Antibody Fv replacements against a Lactobacillus delbrueckii DUF3459 protein

The starting design was an antibody Fv modelled against a DUF3459 domain-containing protein from Lactobacillus delbrueckii. Its heavy chain lay across a target helix and nearby strands, while its light chain met target loops. All structures and binding outcomes here were computed, not measured.

Target: KSTRCYGKCSIYSCNWRIYYFYKKLIALRHQERILTDGSFELLDTADAVMAYHRENAEDKWLVVCNLTGEEQEVFLPDKVKEVLLANGPVPEDLSAAVLPAYVAFLCRVKK

Starting design: VH: EVQLLESGGGLVQPGGSLRLSCAASGFFFFLSLTSWVRQAPGKGLELVSDIDTYGDDVATYYSDSVKDRFTISRDDSKNTLYLQMNSLRAEDTAVYYCTVEQNFYISYWGQGTLVTVSS VL: DIQLTQSPSSLSASVGDRVTITCRASQSIDYDYGSYLHWYQQKPGKAPKLLIYRASNLKSGVPSRFSGSGSGTDFTLTISSLQPEDFATYYCQHYDDGPTTFGGGTKVEIK

This is the structural model for those sequences.
Amino acid sequence: KSTRCYGKCSIYSCNWRIYYFYKKLIALRHQERILTDGSFELLDTADAVMAYHRENAEDKWLVVCNLTGEEQEVFLPDKVKEVLLANGPVPEDLSAAVLPAYVAFLCRVKK
Amino acid sequence: EVQLLESGGGLVQPGGSLRLSCAASGFFFFLSLTSWVRQAPGKGLELVSDIDTYGDDVATYYSDSVKDRFTISRDDSKNTLYLQMNSLRAEDTAVYYCTVEQNFYISYWGQGTLVTVSS
Amino acid sequence: DIQLTQSPSSLSASVGDRVTITCRASQSIDYDYGSYLHWYQQKPGKAPKLLIYRASNLKSGVPSRFSGSGSGTDFTLTISSLQPEDFATYYCQHYDDGPTTFGGGTKVEIK
């Protein structure tokens, strides 16, 4: 069986899903000042879902992560402009969405 | 706008070498799985090799037909993907496409560069 | 690795015809939000272009006469009313936790 998951996971390999996303987010953070110097806002979501904004004068980015091995609902007002990084499918409508286990994504959103 | 510009193709004798380059712009190159996909004349599409980076880690894949002869590499500071092709054979004759995968499908294709291996 | 078998390998049809192309995977490719099976169109002398992603989702800008369906191992691309510009070769493609694989292609010729 492959030791590399090309950015997606079955239920049996979900640890790699989080590892993949986190490693790339760290690399992006080293190159993009919005992730180091931008303002930070933790969003009010269920404990199983971590979501936050990073924002500067030009841009507003959203990170969403399902930290559990179960589907989780998310209800966010954000309108996605562009998906920048994802380890699984990104919901098309964030106002009433279901995140599969360990799915995480980073996107640009409307300010 | 996304651009992928391949170069380095040409005519080469069996046993020779070529180096393909793909210059990329308009997206976060280092976040993407990048690949070389080839198509022999009149034939279908075949993955040659891919490379992904995440932090200090690098993951590569090579098809059995090119393993030990081809080397994929990527310079994220120059947004450039490379394919070093050694010990070329007639069956390596193909158009070689630079491809970028985002969201689990191939989002971008270059226009291709022709490699012809012939005496 | 997943093998994809397309049929037919070629077909001839008239403008206005309904065209159906199939792709069969060697094992189920259903994952989180569905099937990781994608369809591309390639016109002579050009690079392939994405039409359908994850079995049934129409890529932005692609005419609505194209549709995709299927799950598990059996997938279908349909052109509801063939147009002269649809003369092309169509490929299915799979990507998940292993290397990308392609079907053998289906060449659509206009009578």
């Amino acid at each position: 069986k492959s030791t590399r998951c090309y950015g997606k996971c079955s239920i049996y390999s979900c640890n790699w899903r989080i590892y993949y996303f986190y490693k790339k987010l760290i690399a992006l953070r080293h190159q993009e000042r919005i992730l180091t110097d931008g303002s930070f806002e933790l969003l009010d979501t269920a404990d199983a879902v971590m979501a936050y904004h990073r924002e500067n004068a030009e841009d507003k980015w959203l990170v969403v992560c399902n930290l559990t091995g179960e589907e989780q609902e998310v209800f966010l007002p954000d309108k996605v402009k562009e998906v920048l990084l994802a380890n699984g499918p990104v919901p098309e409508d964030l106002s009433a969405a279901v995140l599969p286990a360990y799915v995480a994504f980073l996107c640009r959103v409307k300010k | 706008e996304v651009q992928l510009l391949e170069s380095g193709g040409g005519l080469v004798q069996p046993g020779g070498s070529l180096r393909l380059s793909c210059a990329a712009s308009g997206f976060f190159f280092f976040l993407s799985l990048t690949s070389w996909v080839r198509q022999a004349p009149g034939k279908g599409l075949e993955l040659v090799s891919d490379i992904d980076t995440y932090g200090d880690d690098v993951a590569t894949y090579y098809s059995d037909s090119v393993k030990d002869r081809f080397t994929i590499s990527r310079d994220d500071s120059k947004n450039t993907l490379y394919l070093q092709m050694n010990s070329l054979r007639a069956e390596d004759t193909a158009v070689y496409y630079c491809t970028v995968e985002q969201n689990f499908y191939i989002s971008y294709w270059g226009q291709g560069t022709l490699v012809t291996v012939s005496s | 690795d997943i093998q994809l078998t397309q049929s037919p390998s070629s077909l001839s049809a008239s403008v206005g015809d309904r065209v159906t192309i199939t792709c069969r995977a060697s094992q189920s490719i259903d994952y989180d939000y569905g099937s990781y099976l994608h369809w591309y169109q390639q016109k002579p002398g050009k690079a392939p272009k994405l039409l359908i992603y994850r079995a049934s989702n129409l890529k932005s800008g692609v005419p609505s006469r194209f549709s995709g369906s299927g799950s598990g191992t059996d997938f279908t691309l349909t052109i509801s009313s063939l147009q002269p510009e649809d003369f092309a070769t169509y490929y299915c493609q799979h990507y998940d936790d292993g290397p990308t694989t392609f079907g053998g292609g289906t060449k659509v010729e206009i009578k």

Binder residues carry H: (heavy) or L: (light), and target residues have no prefix. Numbering is sequential along each chain and follows no antibody scheme.

The first mutant was H:F28A, in CDR-H1, where the phenylalanine lay against L28, E32, W61 and L84. It ranked far below the starting design and had no reliable pose. A methyl group probably could not cover this largely hydrophobic patch.

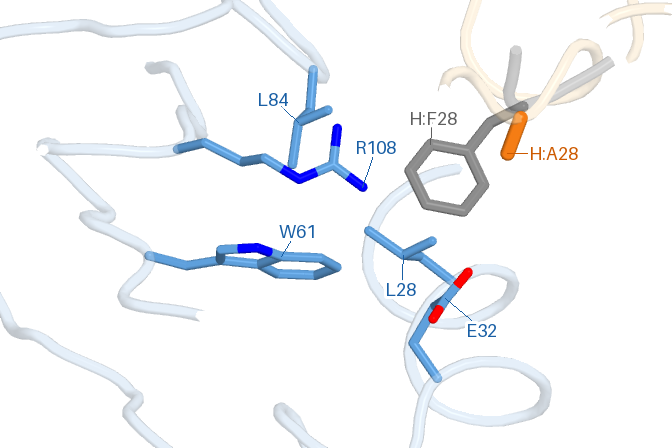
H:F28A near L28, E32, W61 and L84, with the old side chain gray, the new one orange and target residues blue. Only one of the repeated predictions is pictured each time, with dashes for its possible hydrogen bonds; a bond that most other predictions lack is treated as absent in the text.

H:F28N exchanged the same ring for a small amide. Computed binding went down, and the binder could not be placed with confidence. Asparagine is likely too short and polar for these leucines and tryptophan.

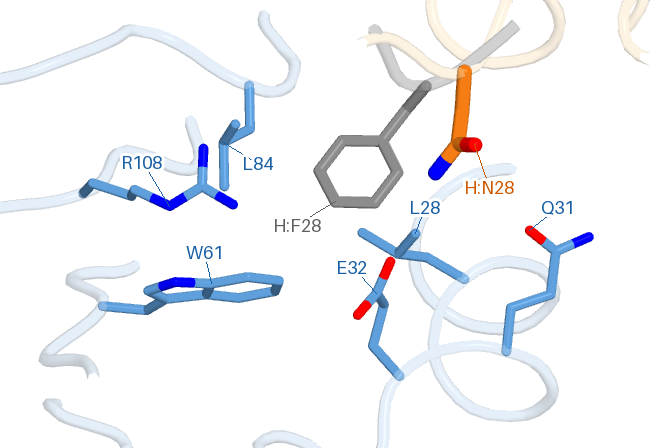
H:F28N with L28, E32, W61 and L84.

H:F30V changed a CDR-H1 residue resting on A27, L28 and Q31 of the helix. It ranked higher and became the best design so far. Valine still touched L28 and Q31, and its backbone hydrogen-bonded to K24. H:L31 lost its own bond to K24 but reached L84, and L:D96 left K8. The smaller side chain may have let the loop settle differently against the helix.

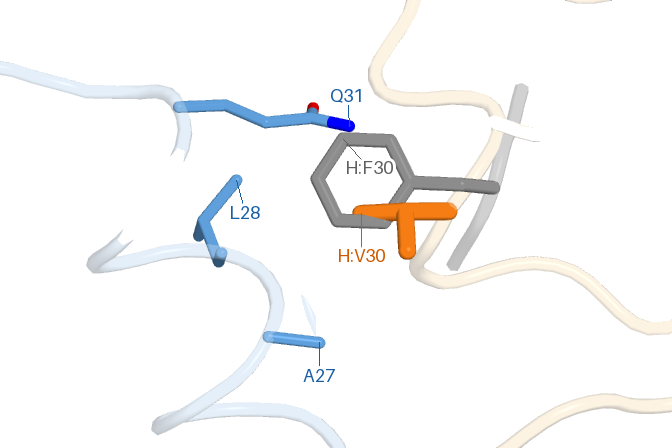
H:F30V with A27, L28 and Q31.

H:S32Y, also in CDR-H1, replaced a serine that only grazed K24. The result was a predicted gain, and it was carried forward. Tyrosine lay against L84 and hydrogen-bonded to its backbone, while H:L31 recovered its bond to K24. The longer side chain apparently reached a strand that serine could not.

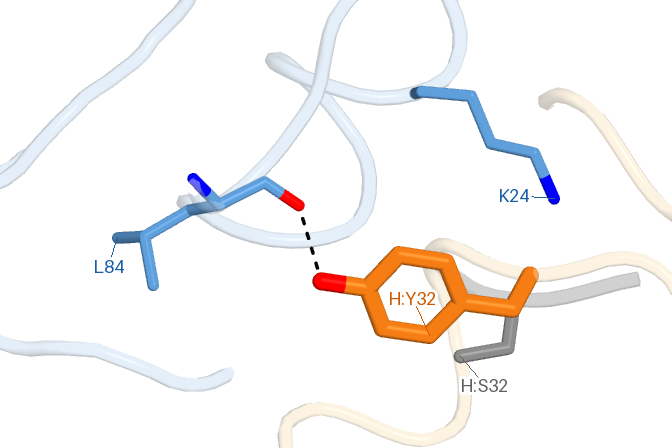
H:S32Y with K24 and L84.

In CDR-H2, H:D50E lengthened an acid that formed a salt bridge with R4. This mutant scored below the best design so far. Glutamate kept the bridge and also packed against R4, so the contacts did not explain the loss.

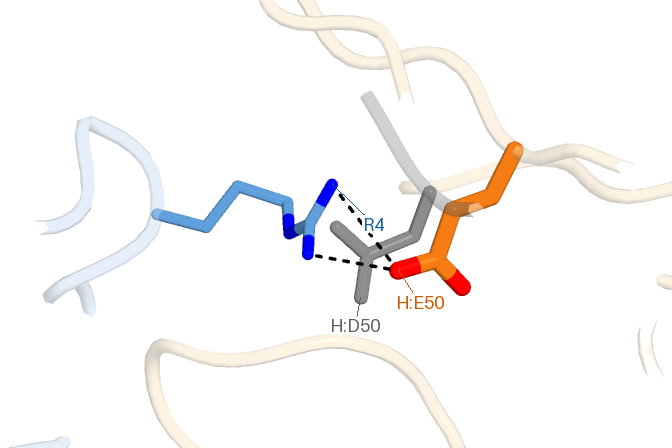
H:D50E with R4.

H:D52W altered a CDR-H2 aspartate that paired with K24 and both touched and hydrogen-bonded to Y20. Computed binding fell sharply, and no dependable pose emerged. Removing the charge and adding a bulky ring could each have disrupted this polar site.

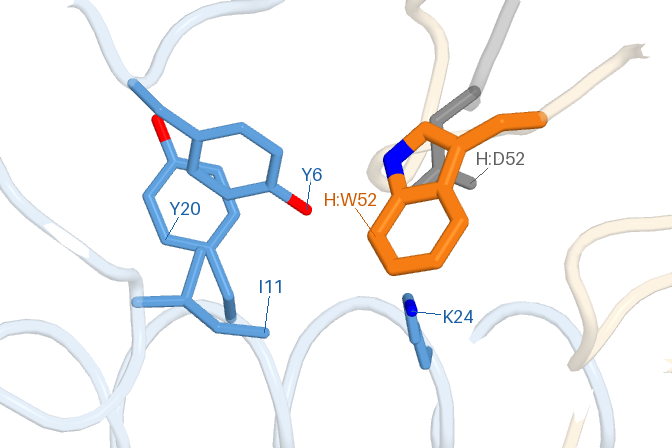
H:D52W with Y6, I11, Y20 and K24.

H:L31F enlarged a CDR-H1 leucine nestled among K24, L28, L84 and L85, with its backbone bonded to K24. It ranked far lower, and its placement was uncertain. The rigid ring may have fitted poorly between helix and strand.

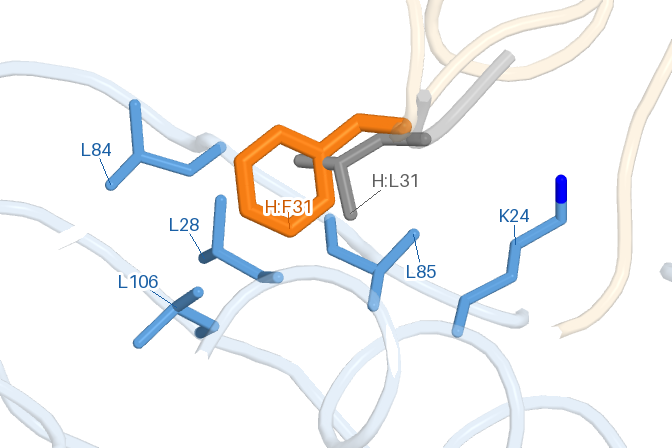
H:L31F with K24, L28, L84 and L85.

H:F28T+H:Y54F removed the ring lying on L28, E32, W61 and L84, along with the hydroxyl of a CDR-H2 tyrosine touching W16, Y19 and Y20. A large predicted loss followed, with no trustworthy pose. The earlier replacements of H:F28 made threonine the likelier cause, although neither change was tested alone.

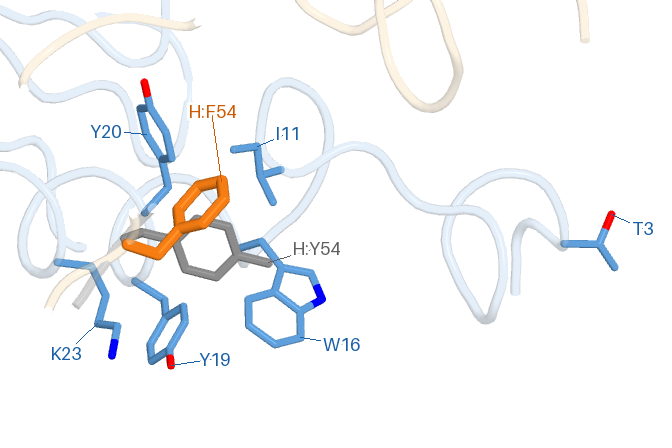
H:Y54F with W16, Y19, Y20 and K23.

H:Y105L+H:I106P changed two CDR-H3 residues that had no persistent contact with the target. The pair scored above the best design so far and took its place. Leucine met V83, while proline made no lasting contact. H:Q102 now touched L85 and hydrogen-bonded to the L84 backbone, and H:L33 reached R4. Meanwhile H:Y32 let go of L84, and H:L31 lost its bond to K24. Hydrophobic packing by leucine or stiffening by proline may have helped, but their contributions could not be separated.

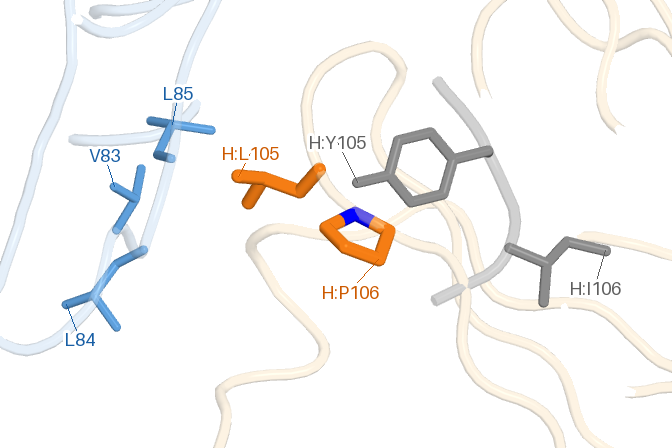
H:Y105L+H:I106P with V83, L84 and L85, the old binder overlaid on the new pose.

In CDR-H1, H:V30F+H:L33K restored phenylalanine in place of the valine on A27, L28 and Q31, and replaced the leucine touching R4. This was expected to reduce affinity greatly. The pose shifted: phenylalanine kept valine's contacts, lysine found no stable partner, and H:D50 lost its bridge to R4. L:D96 paired with R4 instead, and L:Y33 hydrogen-bonded to R17. Repulsion between lysine and R4 was plausible, but the returning ring may also have cost something.

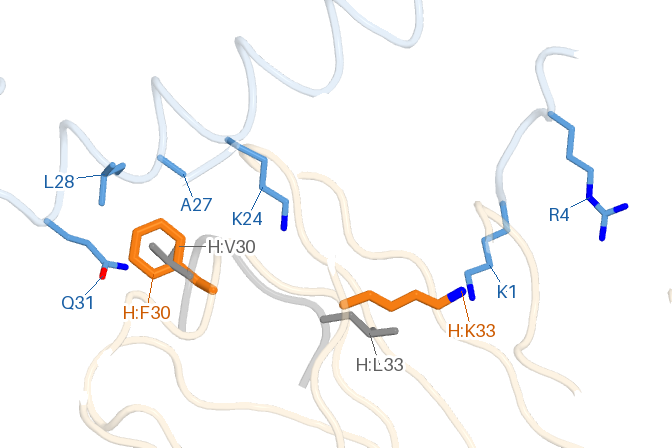
H:V30F+H:L33K with R4, K24, A27, L28 and Q31.

H:Y54L+L:Y95W replaced one tyrosine lying on Y20 and K23 and another, in CDR-L3, lying on R4. Computed binding was essentially unchanged, and the pair was not kept. Leucine held the same partners, while tryptophan only brushed R4. Unless the effects cancelled, H:54 did not seem to need a ring.

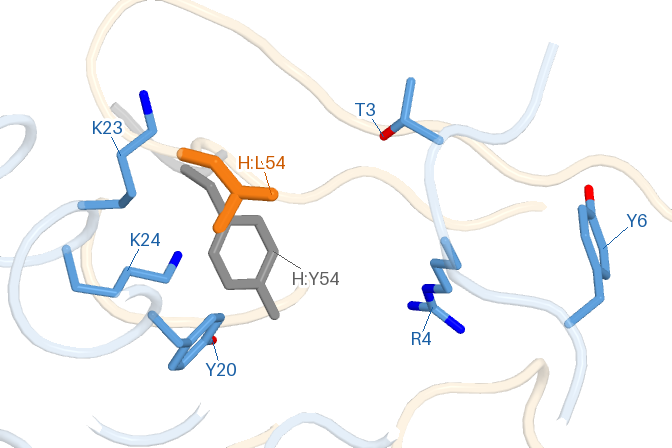
H:Y54L with Y20, K23 and K24.

H:L31F was tried again, now with the CDR-H3 replacements present and the leucine still among K24, L28, L84 and L85. It ranked lower. Phenylalanine kept those partners and added L25 and L106, and H:Y54 gained a backbone hydrogen bond to K23, but H:F28 lost L84. The extra bulk may have crowded the neighboring ring off its patch.

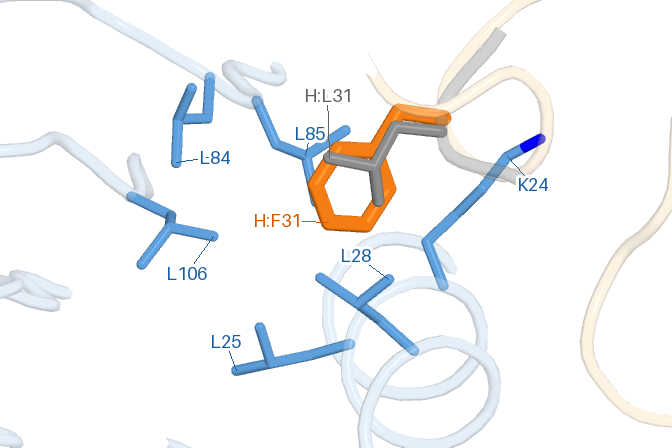
H:L31F with K24, L25, L28, L84, L85 and L106.

H:D57G removed a CDR-H2 side chain that formed a salt bridge with K23. The mutant ranked about level with the best design so far and was set aside. Glycine made no sustained contact, suggesting that the bridge added little, as is common for ion pairs open to water.

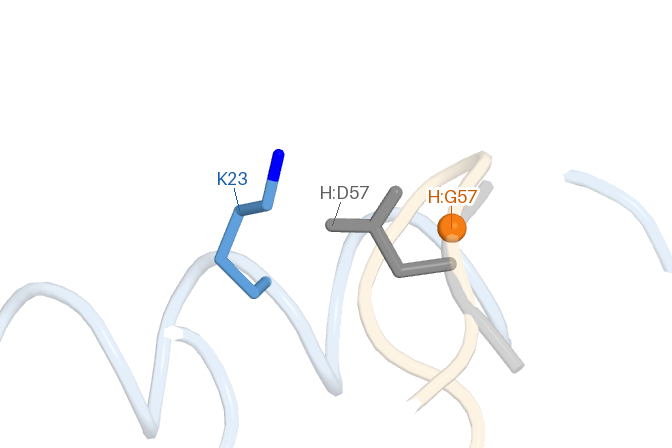
H:D57G with K23.

H:F104W enlarged the CDR-H3 ring resting on the loop residues N87, G88 and P89. There was no clear predicted gain or loss, so phenylalanine stayed. Tryptophan covered A86, G88 and P89 and hydrogen-bonded to the G88 backbone. This surface seemed to accommodate either aromatic.

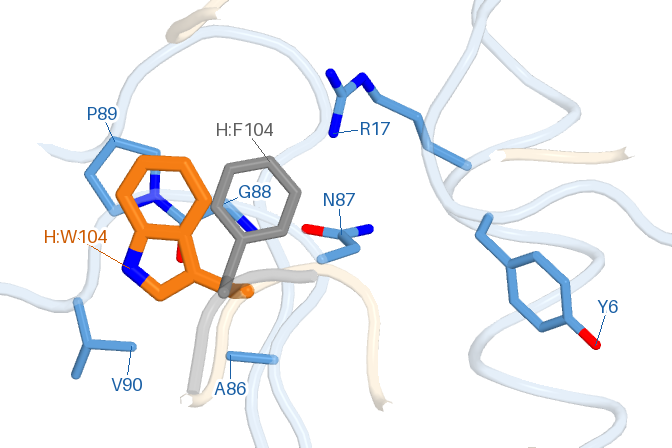
H:F104W with A86, N87, G88 and P89.

L:Y33N+L:D97S changed both CDR-L1 and CDR-L3. The tyrosine touched R17, P89, P100 and V103 and hydrogen-bonded to the A101 backbone, while the aspartate touched R4 and paired with K8. Computed binding held about steady, and the pair was not adopted. Asparagine retained only R17, serine stayed on R4 and bonded to the C5 backbone, and H:L33 left R4. The lost contacts may have mattered little, or the new bond may have offset them.

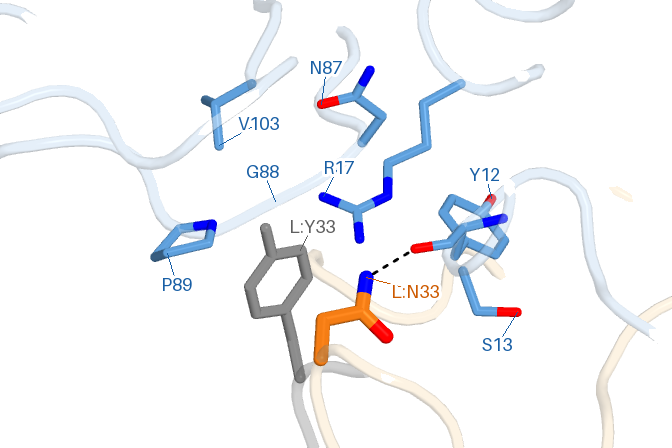
L:Y33N with R17, P89 and V103.

The best design overall was H:F30V+H:S32Y+H:Y105L+H:I106P. It ranked far above the start and had a confidently predicted interface.

Final design: VH: EVQLLESGGGLVQPGGSLRLSCAASGFFFVLYLTSWVRQAPGKGLELVSDIDTYGDDVATYYSDSVKDRFTISRDDSKNTLYLQMNSLRAEDTAVYYCTVEQNFLPSYWGQGTLVTVSS VL: DIQLTQSPSSLSASVGDRVTITCRASQSIDYDYGSYLHWYQQKPGKAPKLLIYRASNLKSGVPSRFSGSGSGTDFTLTISSLQPEDFATYYCQHYDDGPTTFGGGTKVEIK

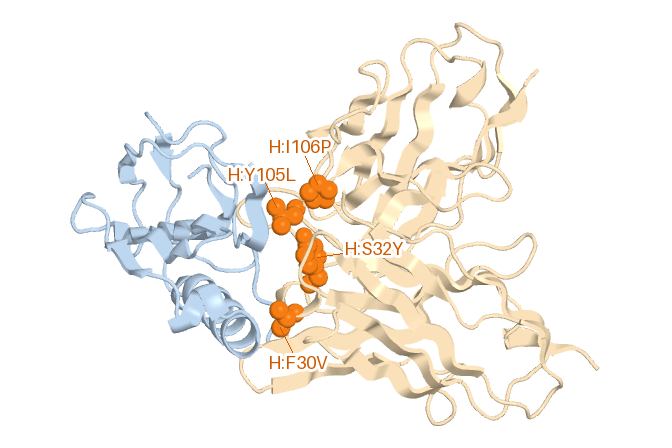
The final complex, with the target pale blue, the binder pale orange and side chains that differ from the start as orange spheres.

The predictions favored a hydrophobic CDR-H1 face against L28, W61, L84 and L85, with phenylalanine at H:28, compact valine at H:30 and leucine at H:31. They also favored aspartates at H:50 and H:52, facing R4 and K24. Tyrosine at H:32 helped when introduced, although it later lost its contacts. Leucine at H:105 and proline at H:106 were favored as a pair, with leucine on V83 and H:Q102 bonding to the strand backbone. There appeared to be more freedom at H:54, H:57, H:104 and the light-chain positions tried.

By the same predictions, the things to avoid were small or polar residues at H:28, phenylalanine at H:31, a longer acid at H:50, tryptophan at H:52, and lysine at H:33 together with phenylalanine at H:30. Added contacts alone did not reliably raise computed binding.